# Reading a Minibinder Interface on bS6m

Partway along one helix of this target, an arginine stands among leucine and alanine side chains. A binder lying across that helix meets oily surface and positive charge side by side.

The target is the small ribosomal subunit protein bS6m from Malacalcyonacea, a mitochondrial ribosome component; the sequence shown may be one domain of it. No protein described here was made or tested: structures and binding effects alike are computed predictions.

Target sequence: MPRYELSLITRTLNNEGLADVLRRVATLVMEKGGVVRKMENLGQQELPYRMRAHNEWHTYGRYFLFDMDIGPTQLPSFEKELKLDTDLIRPRLVKERPKKKVDEVLHCWTSYKKDSS

Starting binder, 66 residues: DNDDEIEDIIILILLEMALEAYKSGKLSKKDYEEVKEMYRKFKEGKASREEARKVVERLQKKIAKR

Predicted complex (target, then binder):
Amino acid sequence: MPRYELSLITRTLNNEGLADVLRRVATLVMEKGGVVRKMENLGQQELPYRMRAHNEWHTYGRYFLFDMDIGPTQLPSFEKELKLDTDLIRPRLVKERPKKKVDEVLHCWTSYKKDSS
Amino acid sequence: DNDDEIEDIIILILLEMALEAYKSGKLSKKDYEEVKEMYRKFKEGKASREEARKVVERLQKKIAKR
């Protein structure tokens, strides 16, 4: 299964509401036959501009980052269901590329490879 | 603080997802018992976040292979 990075911005919620949102997203990934490898809390932040989602304007949101695997045939339905979640302001899915972690891994290389371009 | 509580919530959810993987046949019974024990220890404050993360990361990787 290909790996993806899922960026989420939740509306302002208490910890119980955040737990519910995170559990719903993780459960949805599993229902689509995928796996959630990691979730990161990036913190509550003022949004760079007011965002409208589900008939409300939001000025603050909490950022999360999921490291996950999901089949590409499931992506359309997964994204559709995320967009319907009223607690999510902005779901964004990016296919994880091998180079995303290259800088963090380079310090462990015992030999450099020439650019293969 | 609120961020500390959220970190615990994340770990608990990831452990819960691993337990669900057993119901789908994506986790062996041996690994399921390991997750159950870590889940209990973490809820009781008897396991660190580092210990719990290591178990989660290893088992989610196994689940991805199945």

The arginine is the target's Arg23, and the binder's Glu16 formed a salt bridge with it. Helix 1 of the binder ran along the target's helix and strands, helix 3 covered Val35 and Arg37, and the loop after helix 1 reached Gly33. Below, every swap is in the binder, and the residues it touches are the target's unless stated otherwise.

## The end of helix 1 and the glycine loop

The first candidate carried Ser24Gln/Lys26Arg. Ser24, near the end of helix 1, had no lasting contact with the target, while Lys26, in the following loop, hydrogen-bonded to the backbone of Gly33. The pair was predicted to strengthen binding, and both swaps entered the template. Gln24 now hydrogen-bonded to the backbone of Met30, and Arg26 to the backbones of Gly33 and Gly34. These added polar contacts probably helped, though the two swaps were not separated.

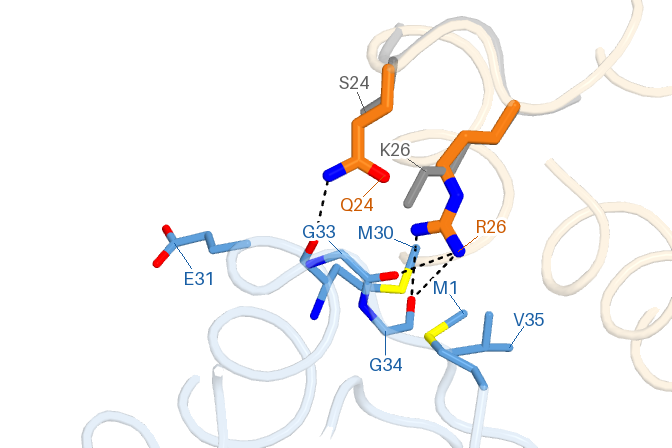
Ser24Gln/Lys26Arg near the target's Met30, Gly33 and Gly34, with the old side chains gray, the new ones orange and the target's residues blue. Only one of the repeated predictions is pictured each time, with dashes for its possible hydrogen bonds; a bond that most other predictions lack is treated as absent in the text.

The next candidate combined Glu20Leu/Glu50Arg/Lys61Ser. Glu20 on helix 1 and Glu50 on helix 3 had no lasting partners; Lys61, also on helix 3, only grazed Arg37. Predicted affinity was higher, and all three swaps were kept. Leu20 packed against Met30, a plausible gain from matching oil with oil. Arg50 still found no partner, and Ser61 still grazed Arg37.

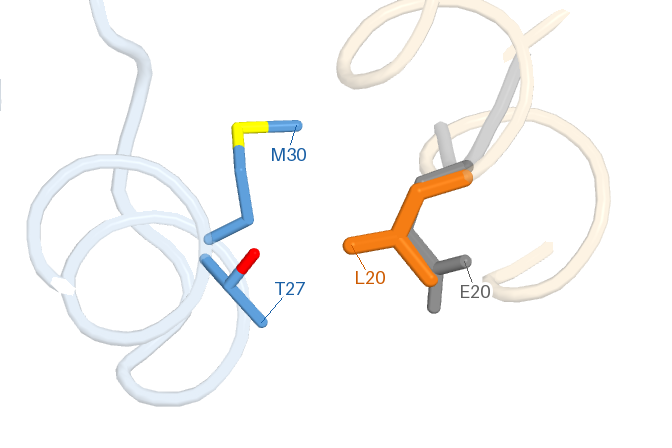
Glu20Leu beside the target's Thr27 and Met30.

## The middle of helix 1, around Arg23

Glu5Ser/Ile13Met/Glu16Gln came next. Glu5 hydrogen-bonded to Asn15 and packed on it, Ile13 packed among Ala19, Leu22, Arg23 and Met39, and Glu16 held its salt bridge with Arg23. The combination was predicted to weaken binding greatly, so the template stood. Ser5 merely brushed Asn15, Met13 lost Ala19 but kept its other neighbors, and Gln16 stayed near Arg23. Neutral glutamine cannot form a salt bridge, which may explain part of the loss.

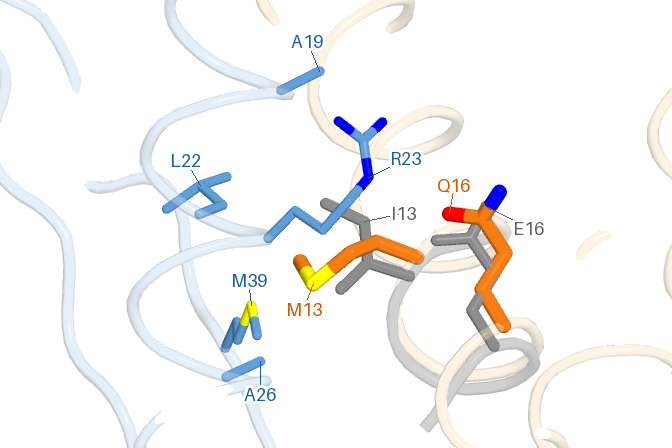
Ile13Met/Glu16Gln among the target's Ala19, Leu22, Arg23, Ala26 and Met39.

Another candidate tried Ile13Phe/Glu16Lys/Ile63Met. The first two positions had the contacts just described; Ile63, on helix 3, packed on Val35. Binding was predicted to diminish sharply, and the template was unchanged. The model did not settle on a reliable placement, so no new contacts can be read from it. Lysine facing Arg23 would set like charges together, a likely contributor.

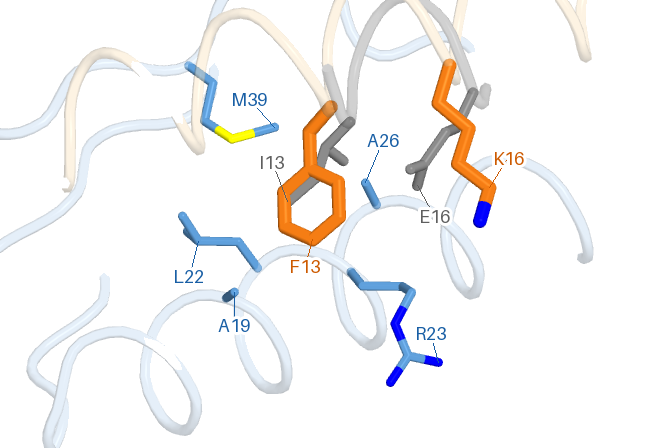
Ile13Phe/Glu16Lys with the target's Ala19, Leu22, Arg23, Ala26 and Met39.

## The start of helix 1 and its distant loop

In Asn2His/Ile10Tyr/Ser61Asn, the old Asn2 hydrogen-bonded to Asn15, Ile10 packed on Met39, and Ser61 grazed Arg37. The candidate was predicted to weaken binding and was set aside. Yet Tyr10 packed on Leu22, Met39, Glu40 and Asn41 and hydrogen-bonded to Asn41's backbone, while Asn61 hydrogen-bonded to Arg37. On the debit side, His2 only skimmed Asn15, and the binder's Ile6 lost its packing on Arg62. The bulk of tyrosine may have disturbed its surroundings, but the contacts do not settle the matter.

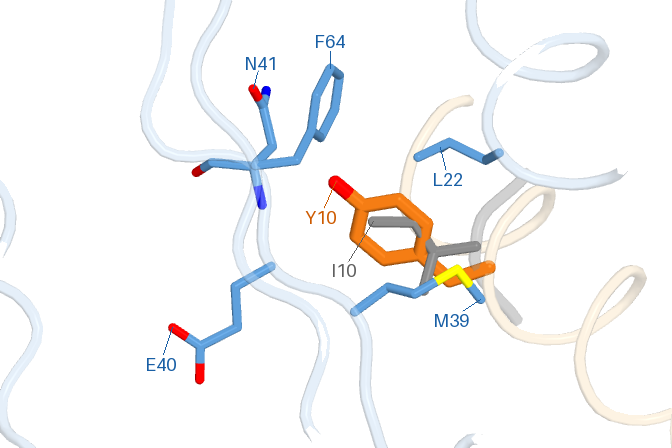
Ile10Tyr near the target's Leu22, Met39, Glu40, Asn41 and Phe64.

Asp3Glu/Arg26Tyr joined two distant sites. Asp3 hydrogen-bonded to Asn41 and formed a salt bridge with Arg62; Arg26 held the backbones of Gly33 and Gly34. Predicted affinity was lower, and the template stayed put. Glu3 preserved both of its predecessor's contacts, whereas Tyr26 made no lasting one. The lost loop hydrogen bonds are therefore the likelier cause.

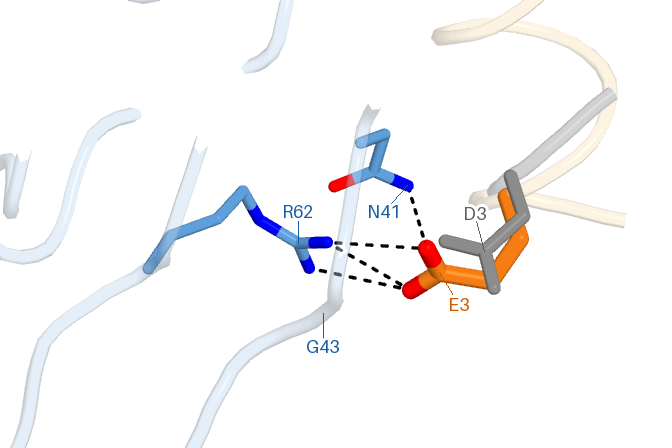
Asp3Glu facing the target's Asn41, Gly43 and Arg62.

Arg26Leu/Ala64Val returned to the loop and added a helix 3 position where Ala64 sat loosely near Met1, Val35, Arg37 and Asp69. This candidate was predicted to diminish binding by a wide margin and was not adopted. Neither new side chain kept a firm contact, and the binder's Met17 lost Thr27 and Met30. Leucine's side chain cannot hydrogen-bond to the glycine backbones, a probable part of the cost.

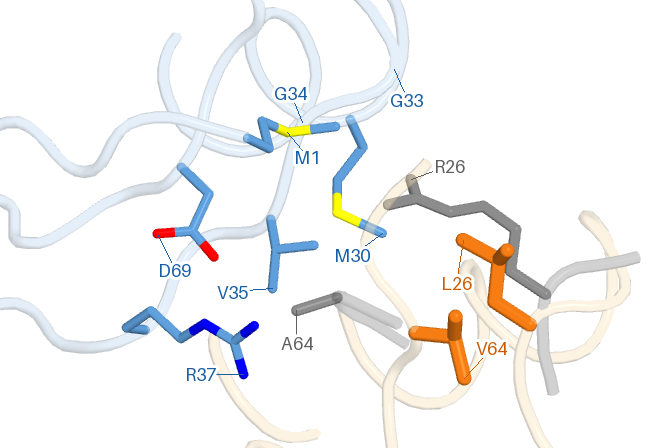
Arg26Leu/Ala64Val around the target's Met1, Met30, Gly33, Gly34, Val35, Arg37 and Asp69.

The candidate Ile13Met/Leu20Ile/Arg26Glu altered the packing of Ile13 described earlier, Leu20's contact with Met30 and Arg26's grip on the glycines. A large drop in affinity was predicted, leaving the template as before. Met13 again lost Ala19, Ile20 still packed on Met30, and Glu26 found no steady partner. Losing the loop hydrogen bonds probably contributed, but the three effects cannot be separated.

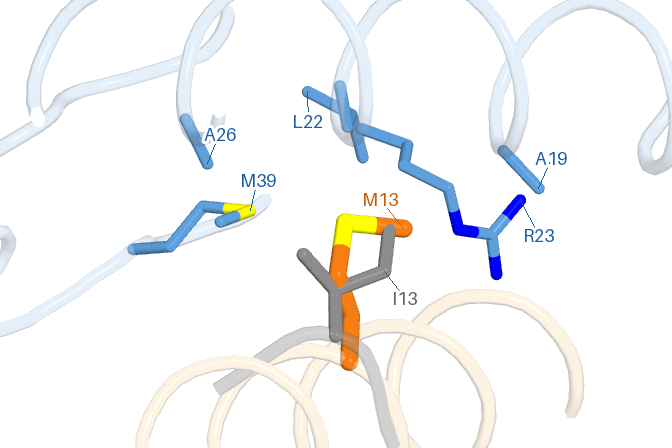
Ile13Met against the target's Ala19, Leu22, Arg23, Ala26 and Met39.

## Asn41, Arg62 and the strand face

Asp3His/Ser61Ile replaced the acid that paired with Arg62 and the serine that grazed Arg37. Predicted binding was essentially unchanged, and the swaps were not carried forward. His3 only brushed Asn41, the salt bridge was gone, and Ile61 touched nothing firmly. The contacts do not explain why this loss carried no predicted penalty.

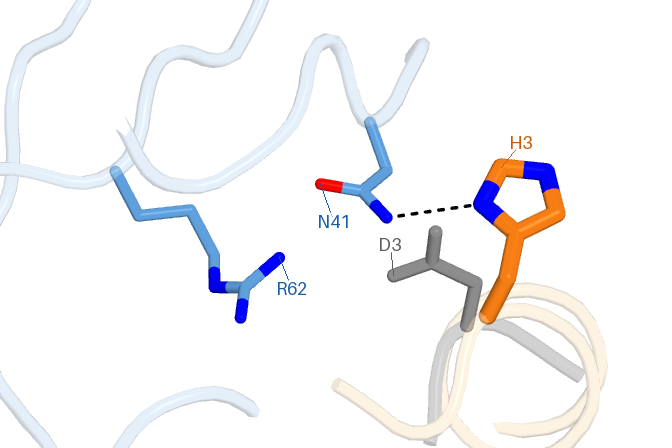
Asp3His opposite the target's Asn41 and Arg62.

Leu14Met/Arg26Phe/Gln60Glu followed. Leu14 packed on Val36 and Met39, Arg26 bound the glycine backbones, and Gln60 packed on Val35 and Arg37 while hydrogen-bonding to Val36's backbone. The set was predicted to weaken binding, so the template remained. Met14 kept its neighbors, and Glu60 gained a salt bridge with Arg37 but gave up Val35 and the Val36 bond. Phe26 made no steady contact; its side chain cannot replace arginine's hydrogen bonds, a likely liability.

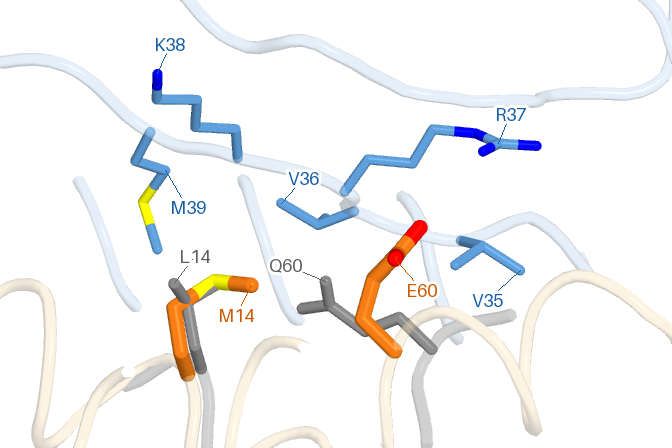
Leu14Met/Gln60Glu along the target's Val35, Val36, Arg37, Lys38 and Met39.

In Asn2Ser/Gln24Glu/Ile63Leu, the original residues hydrogen-bonded to Asn15, hydrogen-bonded to Met30's backbone and packed on Val35, respectively. Predicted affinity was lower, and none of the swaps was retained. Ser2 barely reached Asn15, Glu24 sat loosely by Met30 and Glu31, and Leu63 made only light contact with Met30 and Val35. Placing Glu24 near acidic Glu31 may have been unfavorable.

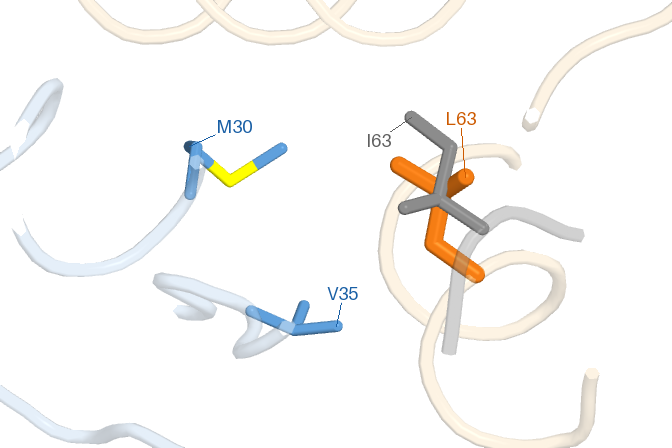
Ile63Leu beside the target's Met30 and Val35.

Asp3Glu/Ile6Leu/Gln60Met revisited both ends of the interface. Asp3 bridged Asn41 and Arg62, Ile6 packed on Leu18, Asn41 and Arg62, and Gln60 had the strand contacts described above. This candidate was predicted to boost binding, and all three swaps joined the template. Glu3 kept its predecessor's contacts, Leu6 added Phe64, and Met60 packed on Met30, Val35, Val36 and Arg37. Met60's oily side chain plausibly suited this surface better than glutamine, though its share of the gain was not isolated.

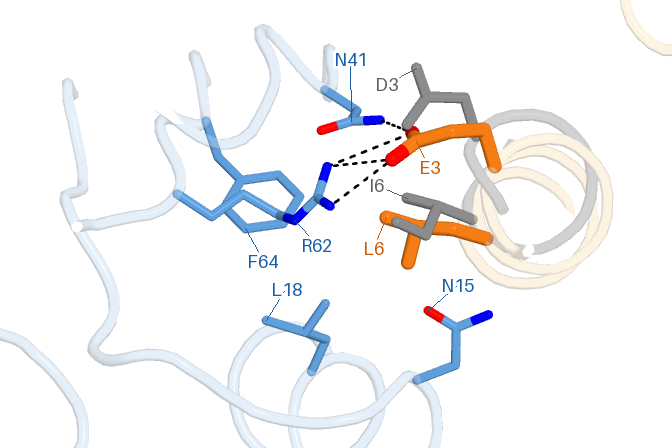
Asp3Glu/Ile6Leu near the target's Asn15, Leu18, Asn41, Arg62 and Phe64.

## Helix 3 and the outer contacts

With Gln24His/Ser61Gly, the swaps replaced a hydrogen bond to Met30's backbone and a light touch on Arg37. Predicted affinity was about the same, so the template was left alone. His24 packed on Glu31 instead, and Gly61 still grazed Arg37. The new contact at position 24 may have offset the old one.

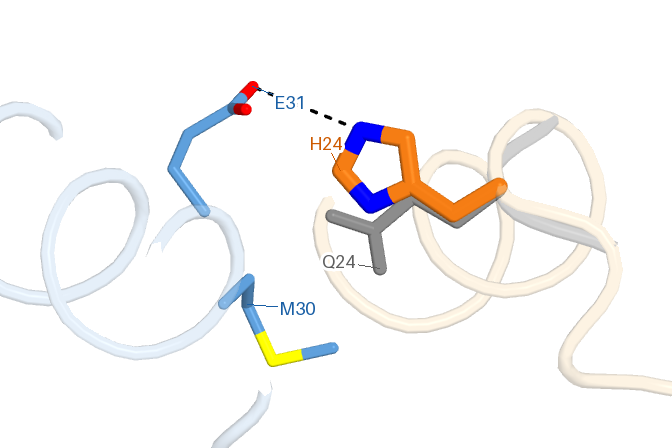
Gln24His beside the target's Met30 and Glu31.

Val56Ala/Ser61Glu tested two light contacts on helix 3: Val56 brushed Val36 and Arg37, and Ser61 touched Arg37. No real change in binding was predicted, and neither swap was adopted. Ala56 lost its contact, while Glu61 stayed near Arg37 without a firm bond. Small shifts elsewhere in the interface did not explain the tie.

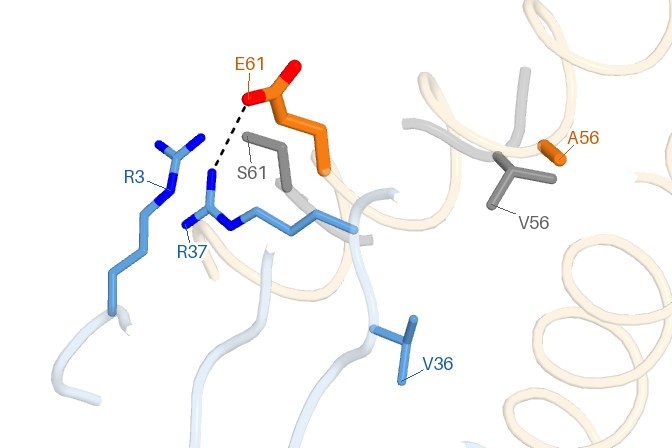
Val56Ala/Ser61Glu near the target's Arg3, Val36 and Arg37.

Glu7Ala/Arg26Tyr/Ala64Ser removed Glu7's hydrogen bond to Asn41 and Arg26's bonds to the backbones of Met30, Gly33 and Gly34; Ala64 had only loose neighbors. The result was predicted to weaken binding severely, and the template held. Ala7 and Ser64 made no firm contacts, and Tyr26 just skimmed the glycines. The lost polar contacts at 7 and 26 probably mattered, but their shares are unknown.

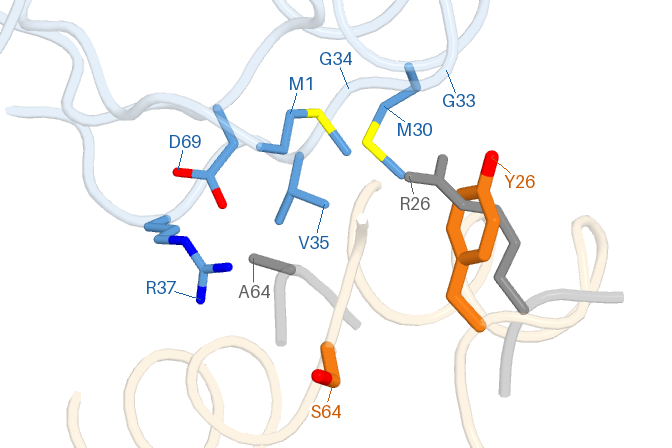
Arg26Tyr/Ala64Ser around the target's Met1, Met30, Gly33, Gly34, Val35, Arg37 and Asp69.

Glu5Val/Met17Pro changed Glu5's hydrogen bond to Asn15 and Met17's packing on Ala26, Thr27 and Met30. The pair was predicted to diminish binding, and the template was retained. Val5 only brushed Asn15, and Pro17 kept Met30 alone. Proline is poorly suited to the middle of a helix, a likely source of trouble.

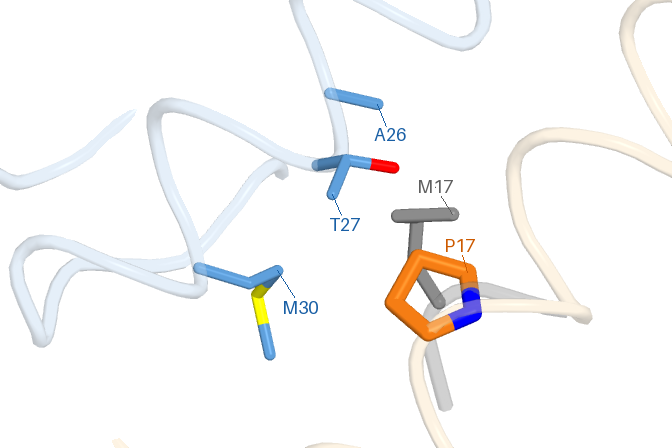
Met17Pro against the target's Ala26, Thr27 and Met30.

## What this target wants from a binder

The best design overall was the template completed by Asp3Glu/Ile6Leu/Gln60Met, predicted to bind far more strongly than the start.

Final sequence: DNEDELEDIIILILLEMALLAYKQGRLSKKDYEEVKEMYRKFKEGKASRREARKVVERLMSKIAKR

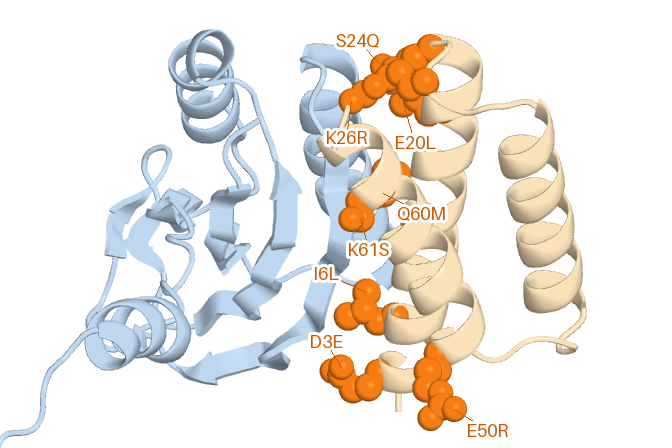
The whole final complex, with the target pale blue, the binder pale orange and the side chains that differ from the start as orange spheres.

The predictions favor an oily stripe on helix 1: Leu6, Ile10, Ile13, Leu14, Met17 and Leu20 facing the target's Leu18, Leu22, Met39 and Met30. Ile13 deserves caution, since candidates with methionine or phenylalanine there fared much worse, though always alongside other swaps. Proline at 17 is best avoided.

Charge belongs beside that stripe. Glu16 suits Arg23, and the candidates that replaced it fell sharply, again in combinations. Glu5 is worth keeping for Asn15. Glu3 can serve Asn41 and Arg62, but the neutral result with histidine warns against calling that salt bridge essential.

In the loop, Arg26 is the strongest polar lesson: every candidate that replaced it with tyrosine, leucine, glutamate or phenylalanine lost the glycine backbone bonds and was predicted to bind less well, though never as a lone swap. Gln24 supports it by reaching Met30's backbone; histidine looked tolerable there, glutamate doubtful.

On helix 3, the predictions favor oily Met60 and Ile63 over Met30 and the Val35 strand. Position 61 appears forgiving, so effort is better spent elsewhere.